# A minibinder against a helix-turn-helix DNA binding domain protein

The surface this binder covers on its target, a helix-turn-helix DNA binding domain protein, has two main parts. One is a largely hydrophobic patch built from short helices and loops, with exposed backbone along its edges. The other is one face of the long C-terminal helix. The 63-residue binder lays its third helix across both, with its first helix against the C-terminal helix and its second beside one of the loops.

Target sequence: MTTESTGGLRALIMNTRGERNNAELSRDCGGIPTQSRLQQMATKPIQLFPDPATIKGLARGLNVNVSEVIAACAKDLGLNMGGPDESALQLAGARDLPESSQRVLISMSRELQNLAEQAKSSH

Starting binder sequence: SPDLDKMSIKELTNKLLEDTAKGESKEEIEEVADKLIEKGREKGMQKLTFVAYLYVEVYFRFN

Here is the predicted structure of the unmutated complex.
Amino acid sequence: MTTESTGGLRALIMNTRGERNNAELSRDCGGIPTQSRLQQMATKPIQLFPDPATIKGLARGLNVNVSEVIAACAKDLGLNMGGPDESALQLAGARDLPESSQRVLISMSRELQNLAEQAKSSH
Amino acid sequence: SPDLDKMSIKELTNKLLEDTAKGESKEEIEEVADKLIEKGREKGMQKLTFVAYLYVEVYFRFN
């Protein structure tokens, strides 16, 4: 019995892979992530949010919603999931839908703009 | 269409928000979002990358 029992990409993979080995799982993901990448994800937390193809591949191969993969990645990275992020995960996942999805999108737009303003741009 | 490779994170964010407000095609919105995510990842901006992913998922669920 694990003391953490929650989250993270390793936990998602181990809880949903069944009896498949990494080569089989990679094939079910459409080849991305590769077998060796799957091994890395299962052994230590990621240090960088994966690219869109990896996110989509994992969702396909593990047969879970993309939002579950995104949440697991955020957990590995130690990202705070309060406020509009938590509401957005509920809306994107298989949970009941809040009455005002437009209000959540507006809040997330503001959050995204604020984060983009904090970026030091270089062309 | 603009050359997305040359746009800053701020410009890409504004374009993403503008395109979703106008109801642009899924293909256009995904292209802009993927570029924003690529640049966020390159600069190590993990929270921005996460929020961009979530914004797009919520948007497409309801539009």

All structures and outcomes here are computed from models of the complex, and none is measured. Each step mutates the best design so far and is compared with it.

## The third helix and the hydrophobic patch

Step 1 makes T49W, near the start of the binder's third helix, and the design ranks far worse. Thr49 packs against target Phe49, while the tryptophan variant cannot be placed on the target with confidence. A likely reading is that the large indole ring does not fit where a small side chain meets the target's loop. Thr49 stays.

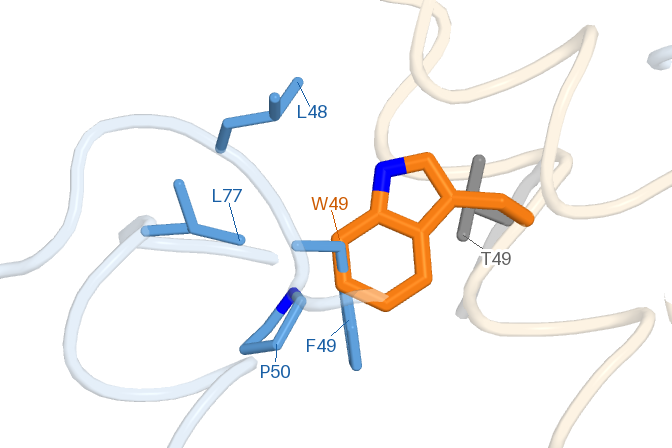
T49W laid onto the earlier pose near target Leu48, Phe49, Pro50 and Leu77, with the old side chain gray, the new one orange and target residues blue. Each close-up shows one of several predicted models, with close polar atoms joined by dashes; the text goes by what most predictions agree on, which may be fewer bonds.

Step 2 combines L54D and E57Q, farther along the same helix, and ranks worse. Binder Leu54 touches target Ile70, Asp85, Ala88, Leu89 and Met108, of which aspartate keeps only Met108. Gln57 retains the glutamate's contact with target Val66 and adds Ile70. Elsewhere, binder Lys47 loses its bonds to target Asn80 and Asp85. A short, negative side chain may suit this mostly nonpolar site near Asp85 poorly, although the step cannot separate the two mutations. Neither is kept.

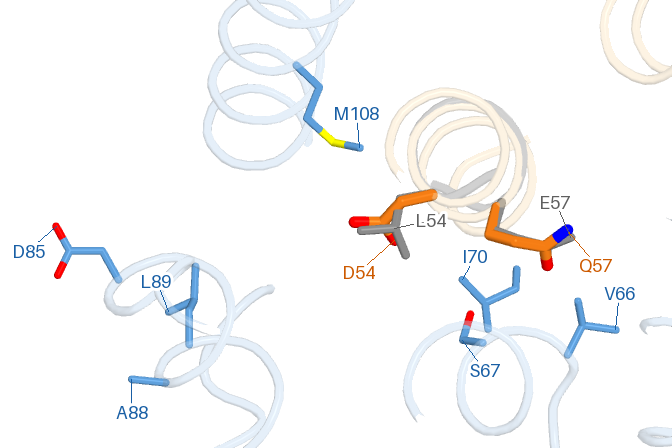
L54D and E57Q with target Val66, Ser67, Ile70, Asp85, Ala88, Leu89 and Met108.

Step 3 introduces V51P, and the ranking falls far below the best design so far. Binder Val51 rests on Glu111, Leu112 and Leu115 of the target's C-terminal helix, and with proline there is no reliable model of the complex. Proline lacks the backbone NH that helices use for hydrogen bonding, so it probably distorts the third helix. Valine remains.

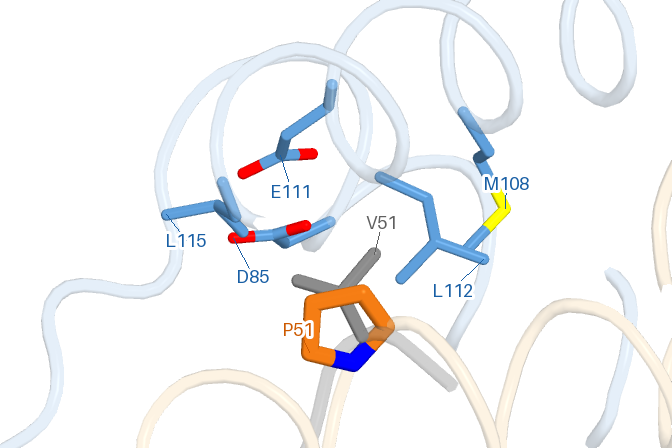
V51P laid onto the earlier pose near target Asp85, Met108, Glu111, Leu112 and Leu115.

Step 4, V58I, ranks better. Late in the binder's third helix, Val58 packs against target Ala88, Leu91 and Leu105. Isoleucine keeps all three and also reaches Ala92, while binder Leu54 gives up its contact with Ala88. The extra carbon plausibly fills this nonpolar space more completely while preserving valine's branched shape. V58I is carried forward.

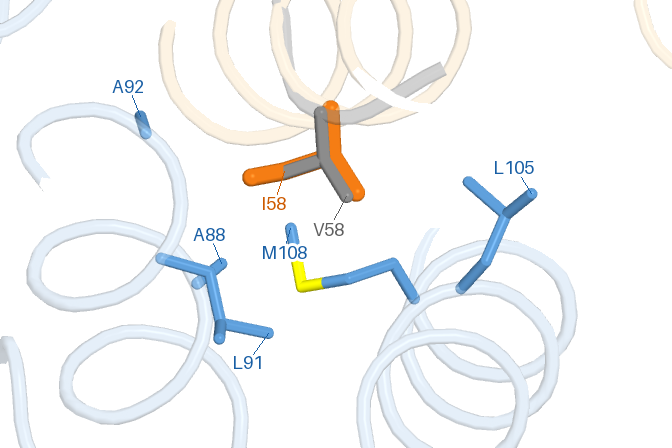
V58I among target Ala88, Leu91, Ala92, Leu105 and Met108.

Step 5 pairs K47R with L54K, both in the third helix, and the result ranks better. Like the lysine it replaces, binder Arg47 hydrogen-bonds to the backbone of target Asn80, forms a salt bridge with Glu111 and packs on Leu115, but it lacks the bridge to Asp85. Binder Lys54 keeps the leucine's contact with target Ile70 and exchanges Leu89 and Met108 for Met81, while binder Ile58 picks up Leu89.

Lysine's long carbon chain can pack against nonpolar groups, and its charge may suit the acidic neighbourhood better than aspartate's does. This step alone cannot assign the gain to either mutation, and both are carried forward.

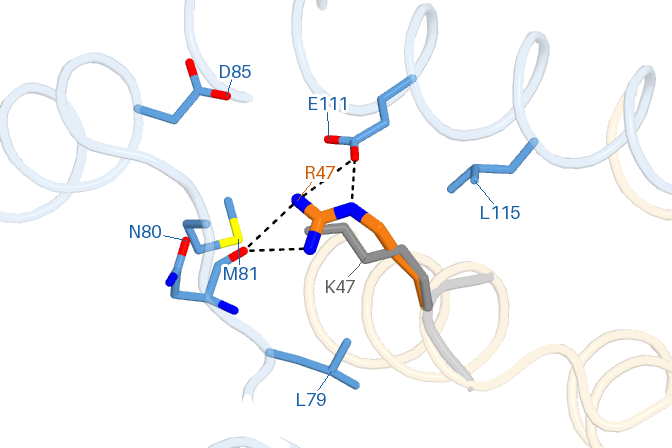
K47R with target Leu79, Asn80, Met81, Asp85, Glu111 and Leu115.

With Y53W in step 6, the design ranks worse. Tyr53, midway along the binder's third helix, packs on target Phe49, Pro52, Ile55 and Ile70 and hydrogen-bonds to the backbone of Pro50 and Asp51. Tryptophan reaches Val66 but loses Phe49 and both hydrogen bonds, and binder Lys54 comes off target Ile70. The site appears to favor tyrosine's combination of a ring for packing and a hydroxyl for the exposed backbone. Tyr53 is retained.

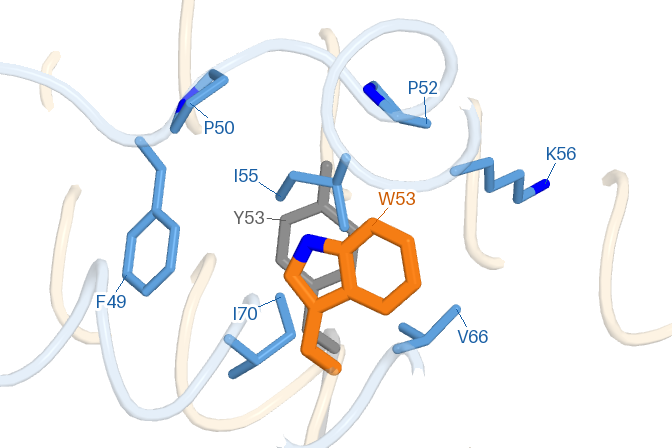
Y53W with target Phe49, Pro50, Pro52, Ile55, Lys56, Val66 and Ile70.

## The flanking helices and the edges of the interface

Step 7 makes S8T, in the loop before the binder's first helix, and ranks about the same. Ser8 has no consistent contact with the target, whereas threonine touches His123, the target's last residue. Chain ends are often mobile, which may be why this contact counts for little. The mutation is not kept.

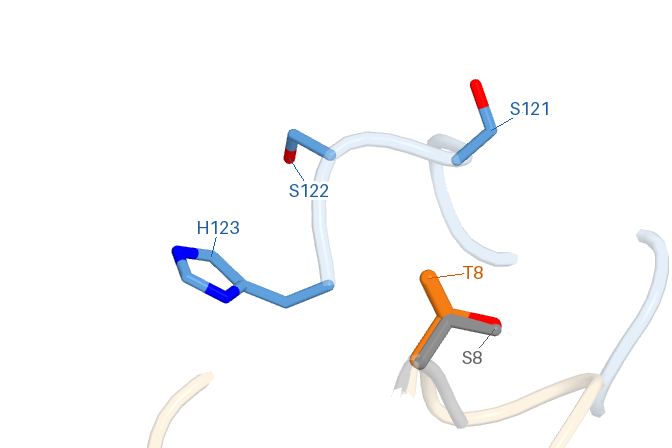
S8T near target Ser121, Ser122 and His123.

Step 8 puts R41H into the binder's second helix, and the design ranks far worse. Arg41 hydrogen-bonds to the backbone of target Phe49 and lies against Pro50 and Asp51. Histidine preserves that bond but packs on Leu48 instead, and binder Tyr53 loses its bond to the Asp51 backbone. The Phe49 bond alone therefore seems insufficient, and arginine's reach and positive charge beside Asp51 probably matter too. Arg41 stays.

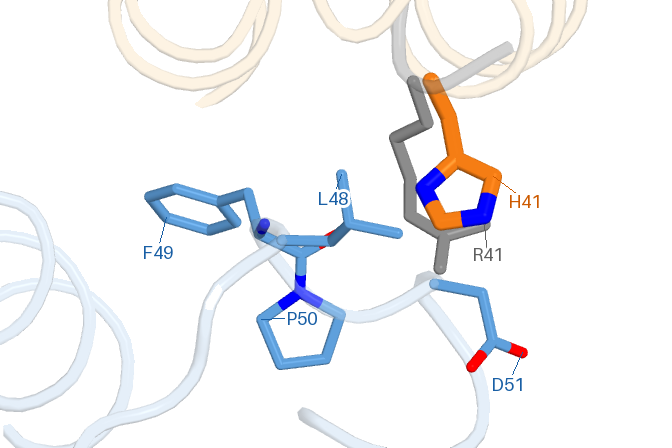
R41H beside target Leu48, Phe49, Pro50 and Asp51.

In step 9, Y59I and R61Q together, at the end of the third helix, rank far worse. Binder Tyr59 packs on target Leu105, and binder Arg61 only grazes Ser67 and Leu89. Neither replacement holds a lasting contact. Binder Arg47, Tyr55 and Phe62 also lose contacts along the target's C-terminal helix, despite gains elsewhere that include a salt bridge from binder Glu30 to target Lys56. Loss of the ring on Leu105 is a plausible cause, but neither mutation is tested alone. Both are dropped.

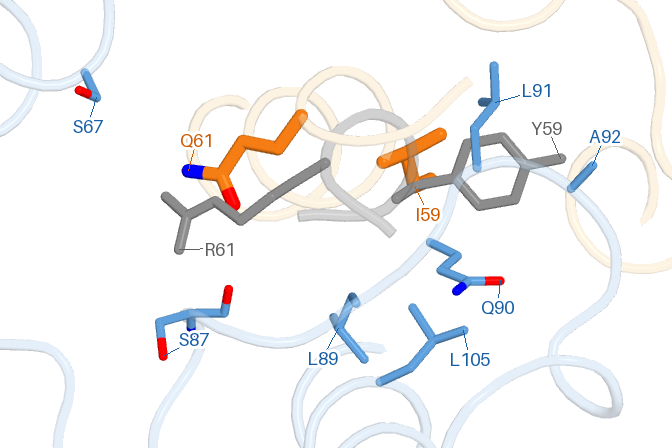
Y59I and R61Q with target Ser67, Ser87, Leu89, Gln90, Leu91, Ala92 and Leu105.

Step 10 returns to the second helix with R41E, which ranks far worse. In place of binder Arg41's contacts with target Phe49, Pro50 and Asp51, the model finds no dependable binding arrangement. Glutamate is shorter, cannot donate a side-chain hydrogen bond to a backbone carbonyl, and would bring negative charge near Asp51. As with histidine, the result suggests a preference for a long, positive side chain, and arginine is kept.

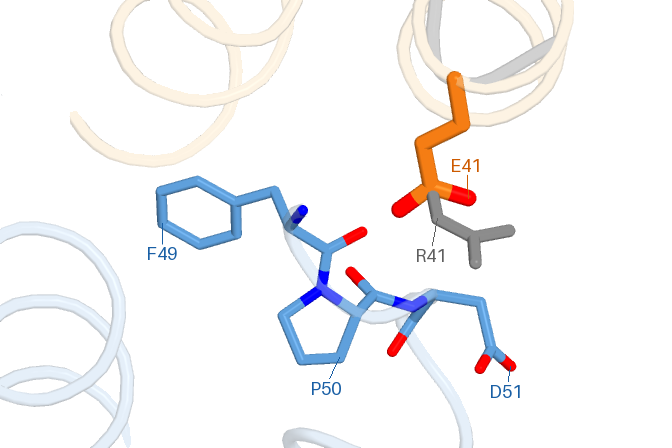
R41E laid onto the earlier pose beside target Phe49, Pro50 and Asp51.

Step 11 tests E57Q alone and leaves the ranking essentially unchanged. In the best design so far, Glu57 of the third helix packs on target Ser67. Glutamine only brushes Ser67 and Ile70, and binder Tyr55 loses target Ser109. The charge here seems to matter little, which points to L54D as the likelier cause of the drop in step 2, although the surrounding design has since changed. Glu57 remains.

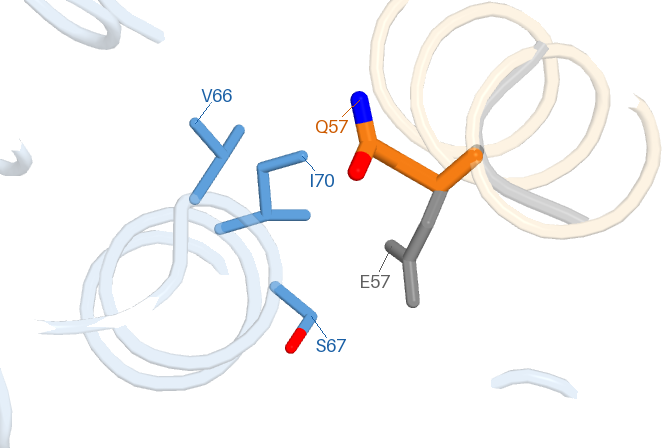
E57Q near target Val66, Ser67 and Ile70.

## Around the target's C-terminal helix

Step 12, R47S, sends the design to a far worse rank. From the start of the binder's third helix, Arg47 links the backbone of target Asn80 to Glu111 on the C-terminal helix. Serine still touches target Leu115 but makes neither the hydrogen bond nor the salt bridge, and binder Phe62 loses target Ala92. Serine is probably too short to reach these polar partners, and it has no charge to offer. Arg47 stays.

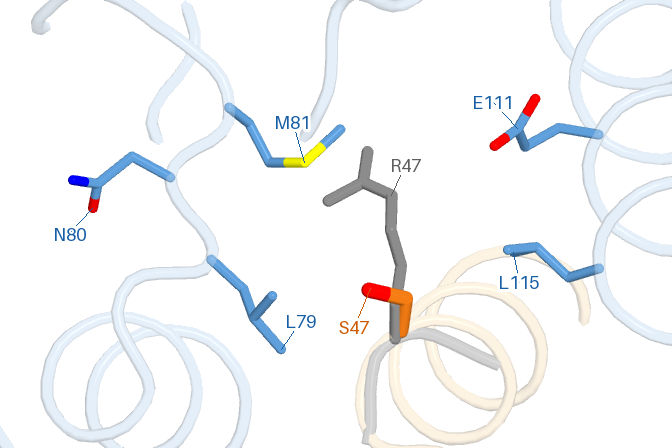
R47S with target Leu79, Asn80, Met81, Glu111 and Leu115.

Step 13 makes K43Q, near the end of the binder's second helix, and it ranks better. Neither lysine nor glutamine has a stable contact with the target. Elsewhere, binder Tyr55 gains packing on target Leu112, but the contacts do not explain how the mutation helps. K43Q is carried forward.

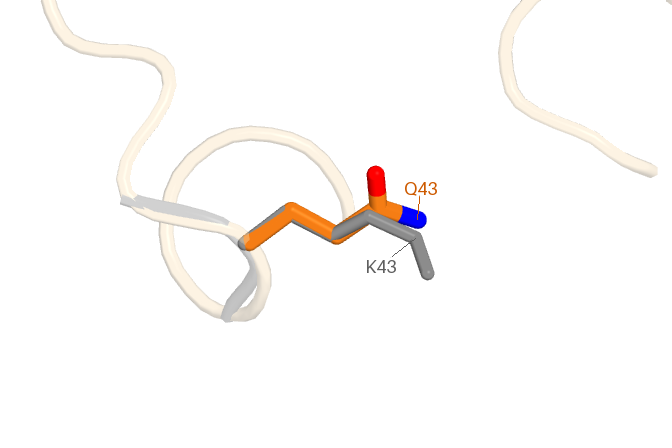
K43Q, with no target residue close enough to be drawn.

Y55Q, in step 14, ranks far worse. From the middle of the binder's third helix, Tyr55 covers target Leu105, Met108 and Leu112. Glutamine replaces all of this with a hydrogen bond to Ser109, while binder Lys54 loses target Met81 and binder Tyr59 loses target Leu105. A polar bond apparently cannot make up for a broad ring lying on this hydrophobic stripe. Tyr55 is retained.

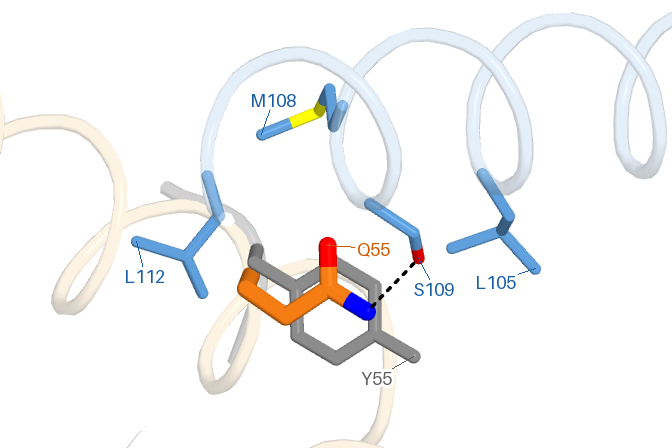
Y55Q against target Leu105, Met108, Ser109 and Leu112.

Step 15 repeats S8T, now with Gln43 in the binder, and again the ranking hardly moves. Ser8 makes no regular contact from its loop, and threonine just skims target Ser122. Its partner differs from that in step 7, consistent with a loose encounter at the target's tail. Serine stays.

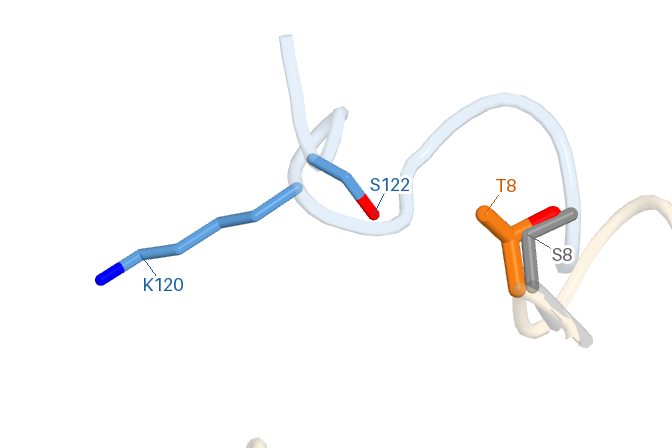
S8T near target Lys120 and Ser122.

Step 16 places K10H in the binder's first helix and ranks worse. Lys10 packs on target Glu117 and forms a salt bridge with it, though it also lies close to the like charge of target Lys120. Histidine packs on both and hydrogen-bonds to Glu117, but the salt bridge is gone. Since histidine is mostly neutral, the inference is that attraction to Glu117 is worth more than relief from Lys120. Lys10 is kept.

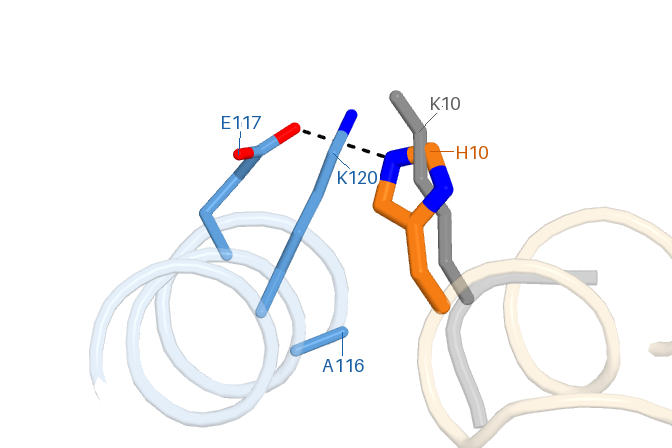
K10H with target Ala116, Glu117 and Lys120.

Step 17 makes the reversal R47K, which ranks level with the best design so far. Binder Lys47 keeps the arginine's hydrogen bond to the target Asn80 backbone, loses the salt bridge to Glu111 and packs on Leu79 and Leu115. Binder Val51 gains target Met81 and Glu111, and binder Lys54 gains target Met108.

Set beside the serine result, this suggests that a long, positive side chain reaching Asn80 matters more than the particular salt bridge. It also hints that L54K supplied the gain in step 5, though the backgrounds differ. Arg47 remains.

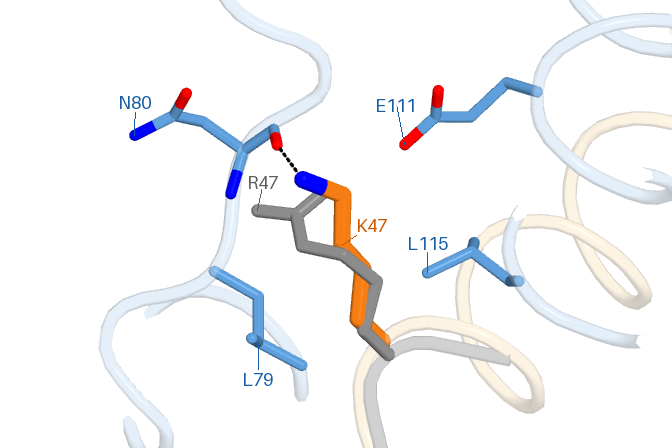
R47K with target Leu79, Asn80, Glu111 and Leu115.

## What the target wants from a binder

The best design overall comes from step 13 and carries K43Q, K47R, L54K and V58I. It ranks far better than the starting design, and its interface is predicted with confidence.

Final binder sequence: SPDLDKMSIKELTNKLLEDTAKGESKEEIEEVADKLIEKGREQGMQRLTFVAYKYVEIYFRFN

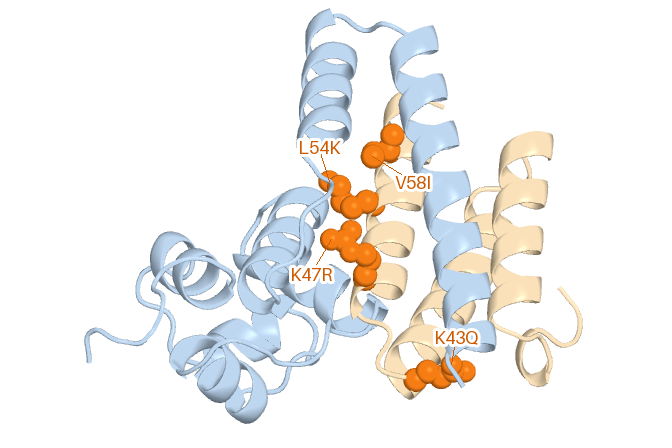
The final complex, with the target pale blue, the binder pale orange and the side chains that differ from the start as orange spheres.

The predictions favor a third helix that presents well-fitted nonpolar surfaces. On the binder, that means Val51 against target Met108 and Leu112, Tyr55 across Leu105, Met108 and Leu112, and isoleucine at 58 against Leu89, Leu105 and Met108. Binder Phe50 also packs extensively, around target Phe49, Ile70 and Met81, but is never varied.

At the edges, the predictions favor side chains that reach exposed backbone or complementary charge. Binder Arg41 and Tyr53 hold the target's loop from Phe49 to Asp51, arginine or lysine at 47 reaches target Asn80, and binder Lys10 pairs with target Glu117. Binder position 54 accommodates a long lysine, and glutamine at 43 is favored for reasons the contacts leave open. Positions 8 and 57 tolerate the conservative mutations tried.

The predictions argue against tryptophan at binder positions 49 and 53, proline at 51, a polar replacement for the ring at 55, and shorter side chains without positive charge at 10, 41 and 47. Aspartate at 54 and the combination of Y59I with R61Q also look unfavorable, though none of those mutations is tested singly.